The target was a HIRAN domain-containing protein from Oscillospiraceae, possibly represented here by a single domain. Its binding site combined a largely nonpolar patch of β-strands with neighboring loops and the lysine-rich N-terminus.

Target sequence: MKKKRFVTVVGGKHYLGTEVFSPGQTLVCKKEPQNSHDAEAVWVGVSPSCQAGYLANSPYTVAKGTMSAGRLYDQVPDVFRVRVLFVAGSQVICRVCPEQ

Starting minibinder, 93 residues: SSPDEKIKEEDEAALLSAFEDVIQNNKLTDAFIASLIQMFAQNDISDKQLLKMFVALIRELKKQGVSTDKAKELLKDKPRLKRIFEKALKIVN

In silico complex, binder last:
């Protein structure tokens, strides 16, 4: 049985707002190695072209029990999916979807 | 314990930690409570895990001075969840 990986999505107020997220929703994640603010940045969108946030990568934004983007980075492909579990203010708790 | 049981225990502990962290750091509005109940209903969460999460939710509701009425309303049509919630109420009270 594979270990479940949980992540925190943040920054929604800067893009589509937090109300775009709902339990059961699938989000697209893309590594952004050219990001000048964070080389471990993982872009998050409601579609491949529509940004909704970033994966949290700071101890101040990563919810307990979830993985930071940096800890996840080498465990996932360049493009992958997450499923929203619940929305908690500015934090969206997601489960990393199994590959394929 | 077996490797599969250890992995399941770790996943359940991780989810509980995330759940406790986010409910402690956010106001428990009616909309937020509704989203939590929906997550419980849509996911395959064991009765044991649900009990722990409901206990944490009830304790936080009490801490924030928020009534359990909204949760009870949302659970009236969900007999399994309602039964576990009532058990959690007895544990906290």
């Amino acid at each position: 049985m594979k270990k479940k990986r949980f992540v925190t999505v943040v920054g929604g107020k800067h893009y589509l707002g937090t109300e775009v997220f709902s339990p059961g929703q699938t989000l697209v994640c893309k590594k952004e190695p050219q990001n000048s603010h964070d080389a471990e940045a993982v872009w998050v969108g409601v579609s491949p072209s529509c940004q909704a946030g970033y994966l949290a990568n700071s101890p101040y934004t990563v919810a307990k029990g979830t993985m930071s983007a940096g800890r996840l980075y080498d465990q996932v492909p360049d493009v992958f999916r997450v499923r929203v579990l619940f929305v908690a203010g500015s934090q969206v708790i997601c489960r990393v979807c199994p590959e394929q | 314990s077996s490797p599969d049981e250890k992995i399941k225990e770790e996943d359940e502990a991780a989810l509980l930690s995330a759940f406790e962290d986010v409910i402690q750091n956010n106001k428990l509005t009616d909309a937020f409570i509704a989203s939590l109940i929906q997550m419980f209903a849509q996911n395959d969460i064991s009765d044991k895990q649900l009990l722990k999460m409901f206990v944490a939710l009830i304790r936080e509701l009490k801490k924030q001075g928020v009534s359990t009425d909204k949760a009870k309303e949302l659970l009236k049509d969900k007999p399994r969840l309602k039964r576990i919630f009532e058990k959690a109420l007895k544990i906290v009270n």

All structures and binding effects described here were predicted by computation, not measured. In the starting model, binder helix 1 ran from the target's N-terminus past its Phe6 and Lys64, while helix 2 lay against target Pro23, Leu85, Phe86 and Ala88. Each variant carried one replacement in the binder and was compared with the baseline, the best design up to that point.

## Variant 1: Gln42Tyr

Gln42Tyr was a predicted regression from the starting baseline. The glutamine, in helix 2, had only grazed target Pro23, Gly24 and Arg83. With tyrosine, the binder could not be placed reliably on the target. A rigid aromatic ring may have been hard to accommodate at this edge of the site, but the old contacts offered little explanation.

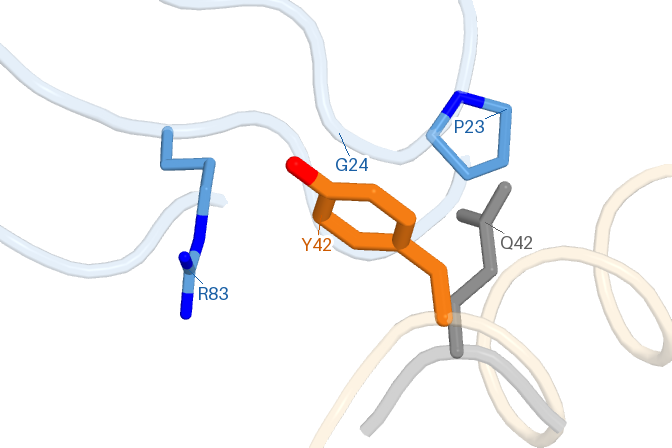
Gln42Tyr beside target Pro23, Gly24 and Arg83, with the old side chain gray, the new one orange and target residues blue. Each close-up shows one of several predicted models, with close polar atoms joined by dashes; some don't hold up in repeat predictions, and the text doesn't count them.

## Variant 2: Phe32Ala

With Phe32Ala built in, the binder was predicted to be a far tighter partner for the target. Both side chains rested against target Ala88 from helix 2. Elsewhere, binder Asp11 gained contact with target Phe6, binder Val22 with target Gln91, and binder Asn26 with target Gly89, while binder Ile7 left target Lys3. The ring had probably crowded the interface, and a methyl group let the surrounding residues settle closer. This variant became the baseline.

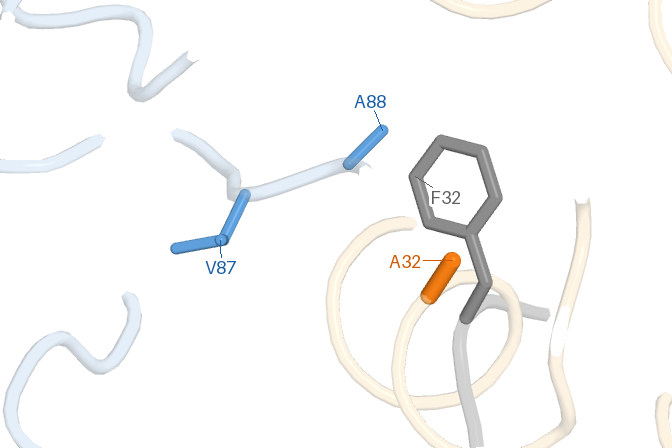
Phe32Ala next to target Val87 and Ala88.

## Variant 3: Asp21Ser

Swapped into the baseline, Asp21Ser severely impaired predicted binding. The aspartate, in helix 1, had lain against target Lys64 and hydrogen-bonded to its backbone. Serine kept the contact but not the bond. It was probably too short to reach, and it also lacked the negative charge that would complement a nearby lysine.

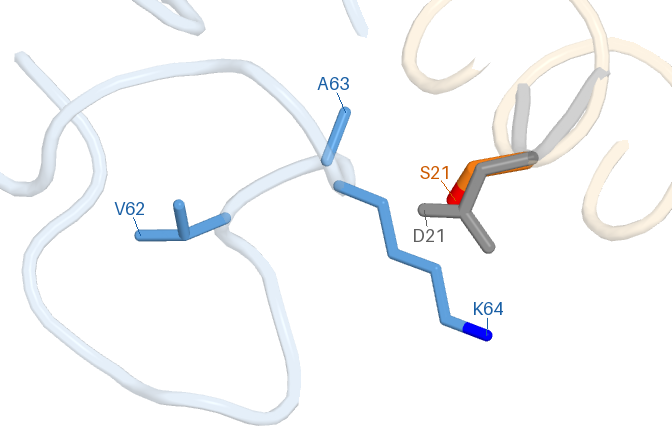
Asp21Ser alongside target Val62, Ala63 and Lys64.

## Variant 4: Ala18Arg

The computed outcome of Ala18Arg was a large loss of binding. The alanine, in helix 1, had approached target Lys64 closely enough for their backbones to share a hydrogen bond. The arginine variant gave no dependable model of the complex. Such a close approach presumably left no room for a long, charged side chain.

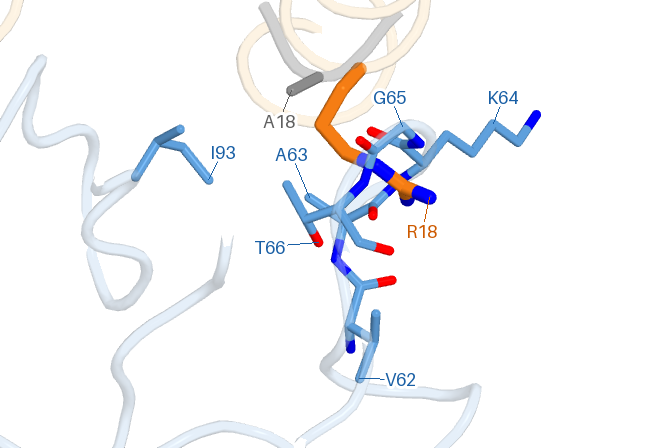
Ala18Arg laid onto the baseline pose, with target Val62 through Thr66 and Ile93.

## Variant 5: Phe19Tyr

The binder was altered by Phe19Tyr, and its predicted grip stayed about as it was. Either ring reached from helix 1 to target Phe86, although the variant lost the contact between binder Asp11 and target Phe6. The aromatic pairing apparently tolerated a hydroxyl without profiting from it, and the baseline kept phenylalanine.

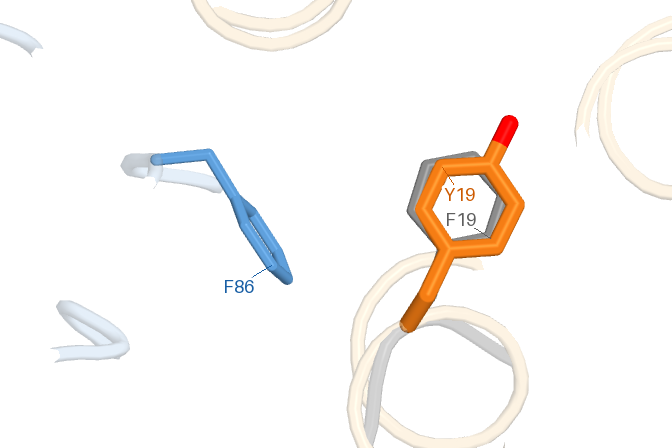
Phe19Tyr with target Phe86.

## Variant 6: Asp21Met

Asp21Met ranked as a steep regression from the baseline in predicted binding. No trustworthy bound arrangement emerged, so the new contacts were unknown. Methionine has ample length but neither the charge nor the carboxylate oxygens of aspartate. Together with the serine result, this suggested that the polar interaction with target Lys64 mattered more than simply filling the space.

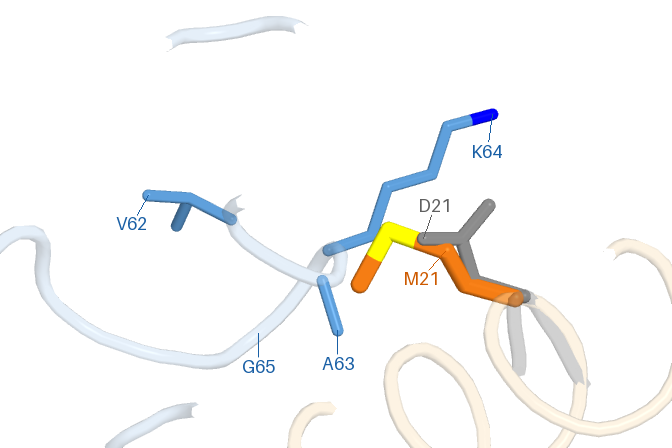
Asp21Met superimposed on the baseline pose, near target Val62 through Gly65.

## Variant 7: Leu36Ala

Once Leu36Ala was introduced, the modelled binder became a tighter partner. The leucine, in helix 2, had pressed against target Phe86, which alanine scarcely reached. New contacts appeared along helix 1: binder Asp4 with target Met1, binder Ile7 with target Lys3, and binder Ala18 with target Ile93. Binder Asp11 lost contact with target Phe6. Less bulk on one helix may have allowed the other to seat better. The replacement was carried forward, making Phe32Ala/Leu36Ala the baseline.

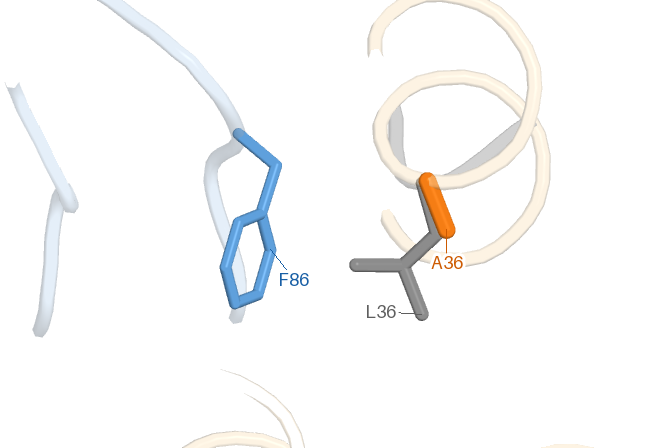
Leu36Ala opposite target Phe86.

## Variant 8: Ser17Lys

Placed in the new baseline, Ser17Lys did not appreciably alter predicted binding. Serine had touched target Lys64 from helix 1, and lysine extended that contact to target Gly65. Neither the added reach nor the positive charge seemed to matter, perhaps because the flexible tip could remain in solvent. Serine was retained.

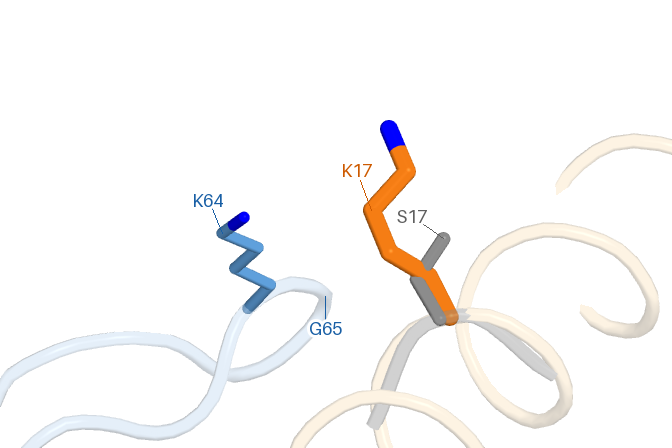
Ser17Lys beside target Lys64 and Gly65.

## Variant 9: Ala32Trp

Ala32Trp resulted in a large predicted loss of binding. Alanine had fitted against target Ala88, whereas the tryptophan variant could not be positioned with confidence. Both aromatic residues examined here fared far worse than alanine, supporting the inference that this part of helix 2 needed a small side chain to approach the target.

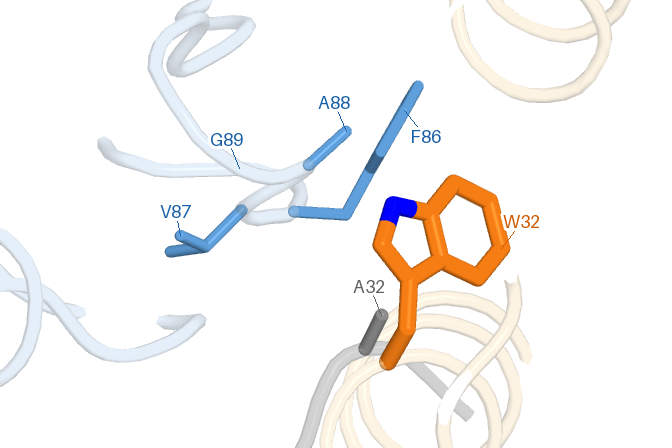
Ala32Trp with target Phe86, Val87, Ala88 and Gly89.

## Variant 10: Met39Leu

The Met39Leu replacement left the binder's computed hold essentially unchanged. Like methionine, leucine extended from helix 2 onto target Leu85 and Phe86, and it appeared to cover this nonpolar surface equally well. A new hydrogen bond between binder Asn43 and target Arg83 brought no evident advantage, and the baseline stood.

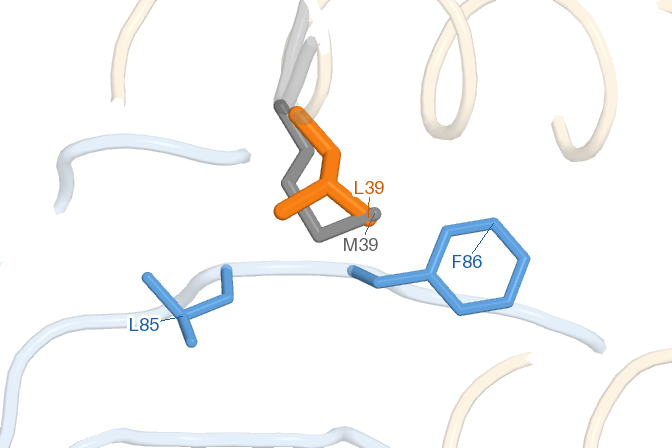
Met39Leu facing target Leu85 and Phe86.

## Variant 11: Asp11Glu

Asp11Glu registered no real change from the baseline in predicted binding. Both acids, in helix 1, lay along target Lys3 and Lys4 and hydrogen-bonded to the backbone of the latter. Binder Ile7 lost its contact with target Met1. The target's N-terminal segment seemed able to accommodate the extra methylene group, but the replacement was not kept.

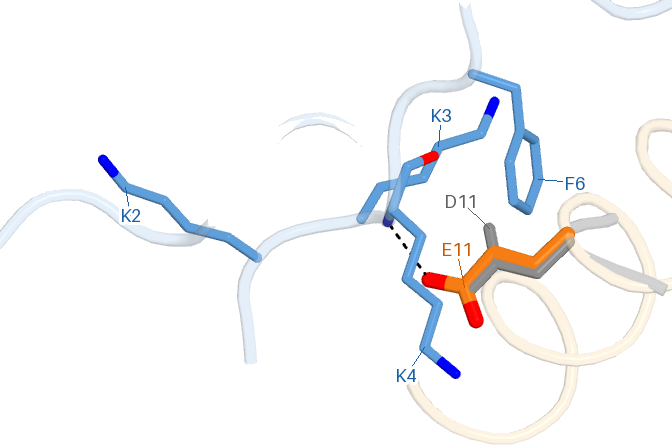
Asp11Glu among target Lys2, Lys3, Lys4 and Phe6.

## Variant 12: Met39Val

Carrying Met39Val, the binder was expected to be a far looser partner. Valine still met target Leu85 and Phe86 and also touched target Pro23. However, binder Ala32 separated from target Ala88, and binder Gln42 lost both its contact with target Pro23 and its hydrogen bond to the target Gly24 backbone. Since leucine had been tolerated, the shorter, β-branched shape of valine probably disturbed the seating of helix 2.

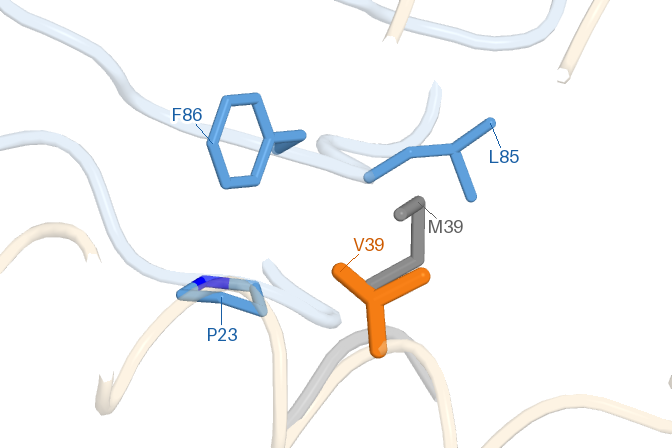
Met39Val with target Pro23, Leu85 and Phe86.

## Variant 13: Asp21Pro

Introduced into the baseline, Asp21Pro sharply weakened predicted binding and left the geometry of the complex uncertain. Like serine and methionine, proline removed the carboxylate that had engaged target Lys64. Because it lacks a backbone amide hydrogen, it may also have distorted helix 1.

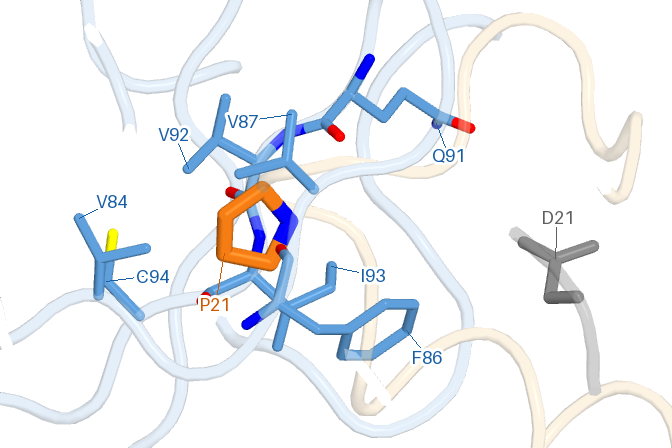
Asp21Pro overlaid on the baseline pose, with target residues including Phe86, Val87, Gln91 and Ile93.

## Variant 14: Asn26Phe

The modelled effect of Asn26Phe was a loss of binding. From the loop between helices 1 and 2, asparagine had touched target Ala88 and Gly89 and hydrogen-bonded to target Gln91 and the backbone of target Ala88 and Ser90. Phenylalanine lay across the same stretch without those bonds, and binder Ala32 lost contact with target Ala88. Nonpolar coverage appeared to be a poor substitute for hydrogen bonding at this turn.

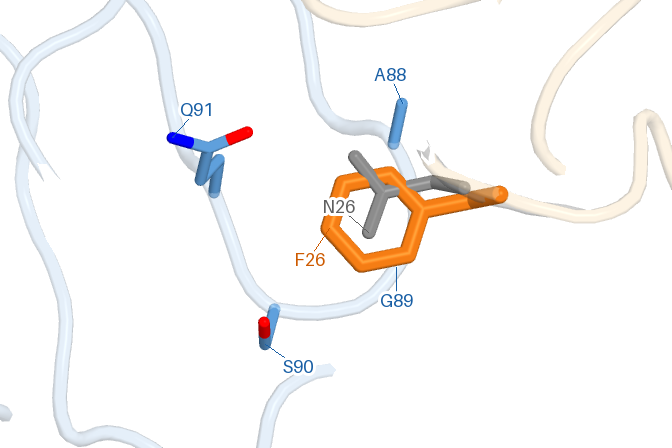
Asn26Phe beside target Ala88, Gly89, Ser90 and Gln91.

## Variant 15: Gln42Leu

After Gln42Leu, the binder's predicted grip remained much the same. In this baseline, glutamine touched target Pro23 and hydrogen-bonded to the backbone of target Gly24. Leucine kept only the proline contact, so the bond was apparently dispensable or offset by nonpolar packing. The larger tyrosine had fared worse, although in the starting design. Glutamine stayed in place.

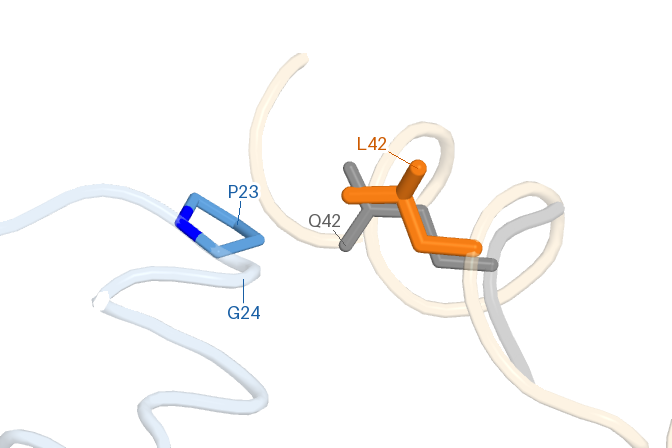
Gln42Leu next to target Pro23 and Gly24.

## Variant 16: Asp11Asn

Asp11Asn was about level with the baseline in computed binding. Asparagine preserved the contacts with target Lys3 and Lys4, including the backbone hydrogen bond, and added a bond to the backbone of target Lys2. Binder Ile7 also reached that lysine, but binder Glu10 lost its salt bridge to target Lys3. These changes may have balanced out, and a charge at binder position 11 seemed unnecessary. The baseline was unchanged.

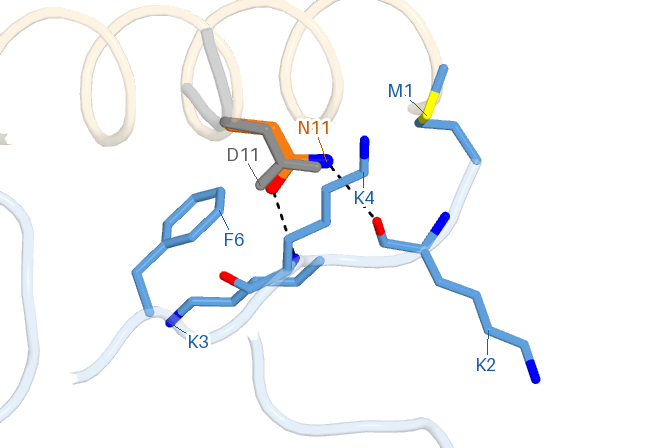
Asp11Asn with target Met1 through Lys4 and Phe6.

## Variant 17: Ala18Gln

With Ala18Gln in place, the binder was a far looser partner in the prediction. Glutamine kept alanine's contact with target Ile93 and reached target Phe6 and Thr66, but the backbone hydrogen bond to target Lys64 disappeared. Binder Asp4 also left target Met1, and binder Ile7 and Glu10 disengaged from target Lys3. As suspected for arginine, the added bulk probably pushed helix 1 out of position.

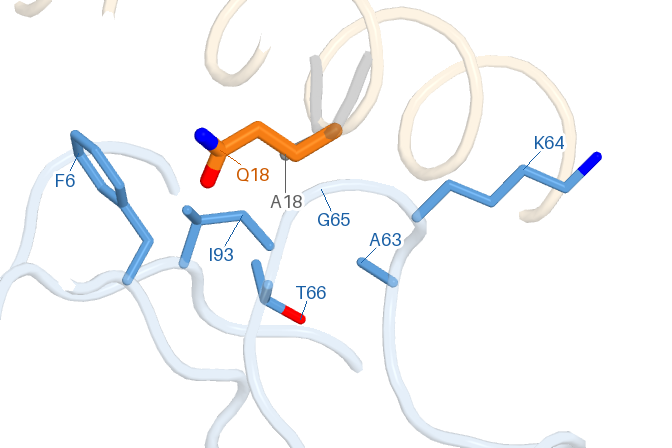
Ala18Gln among target Phe6, Ala63 through Thr66 and Ile93.

## Variant 18: Ser35Leu

Substituted into the baseline, Ser35Leu greatly impaired modelled binding. The serine, in helix 2, had nestled among target Pro23, Phe86 and Val87 and hydrogen-bonded to the valine's backbone. Leucine touched only the proline. Binder Met39 gained contact with that proline too, but binder Ala32 left target Ala88 and binder Gln42 lost its bond to target Gly24. A bulky side chain without a hydroxyl probably wedged the helix away from the strand.

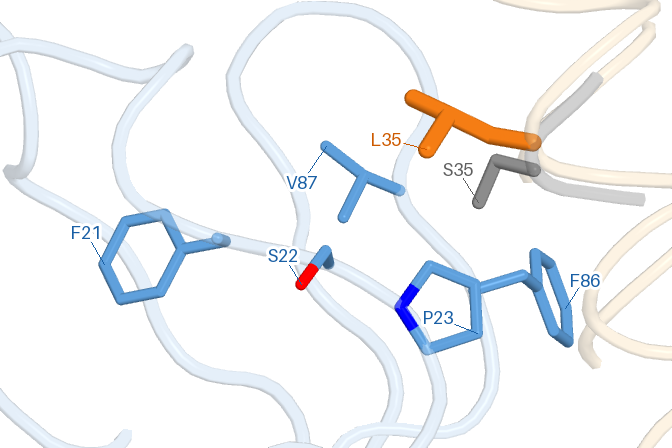
Ser35Leu with target Phe21, Ser22, Pro23, Phe86 and Val87.

## Variant 19: Ser35Met

Ser35Met produced a predicted loss of binding. Methionine kept serine's contacts with target Pro23 and Val87, but lost target Phe86 and the hydrogen bond to the strand. Binder Asn26 no longer bonded to the target Ser90 backbone, and binder Ala32 again left target Ala88. The penalty was smaller than with leucine, perhaps because an unbranched chain adapted better to the confined space.

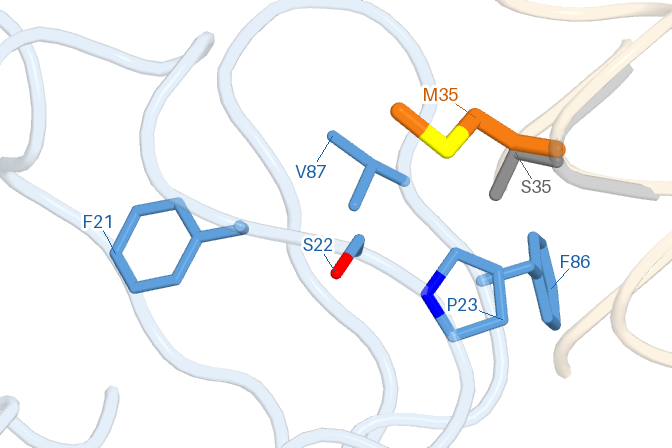
Ser35Met near target Phe21, Ser22, Pro23, Phe86 and Val87.

## Final design and target preferences

The best design overall was Phe32Ala/Leu36Ala, which was predicted to bind far better than the starting design and had a confidently modelled interface.

Final sequence: SSPDEKIKEEDEAALLSAFEDVIQNNKLTDAAIASAIQMFAQNDISDKQLLKMFVALIRELKKQGVSTDKAKELLKDKPRLKRIFEKALKIVN

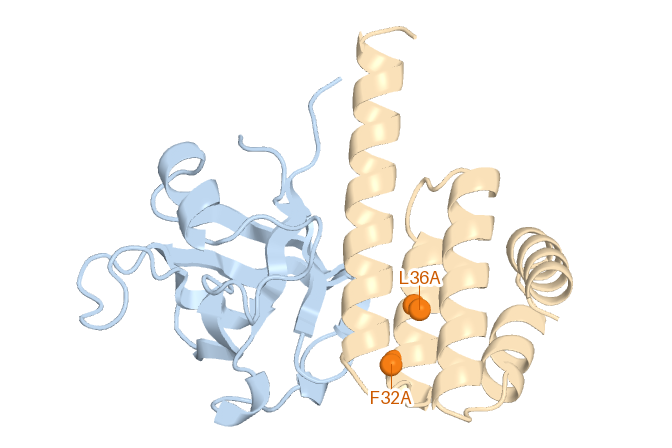
The final complex, with the target pale blue, the binder pale orange and the Phe32Ala/Leu36Ala side chains as orange spheres.

The predictions favored a binder that lay close to the target and hydrogen-bonded to its backbone through short polar side chains. Binder Asp21 served this role at target Lys64, binder Asn26 at target Ala88 and Ser90, and binder Ser35 at target Val87. Every replacement examined at these positions weakened predicted binding. Alanine was preferred at binder positions 18, 32 and 36, probably because it allowed that close approach.

Around target Leu85 and Phe86, the models accepted methionine or leucine at binder position 39 and phenylalanine or tyrosine at position 19. The edges were more permissive: binder position 11 took aspartate, glutamate or asparagine, position 17 serine or lysine, and position 42 glutamine or leucine.

The predictions argued against bulk at binder positions 18, 32, 35 and 36, valine at 39, tyrosine at 42, and giving up the hydrogen bonds at 21, 26 or 35. A side chain that touched more of the target was not thereby better, and what the models seemed to favor was a close fit of both helices with those bonds intact.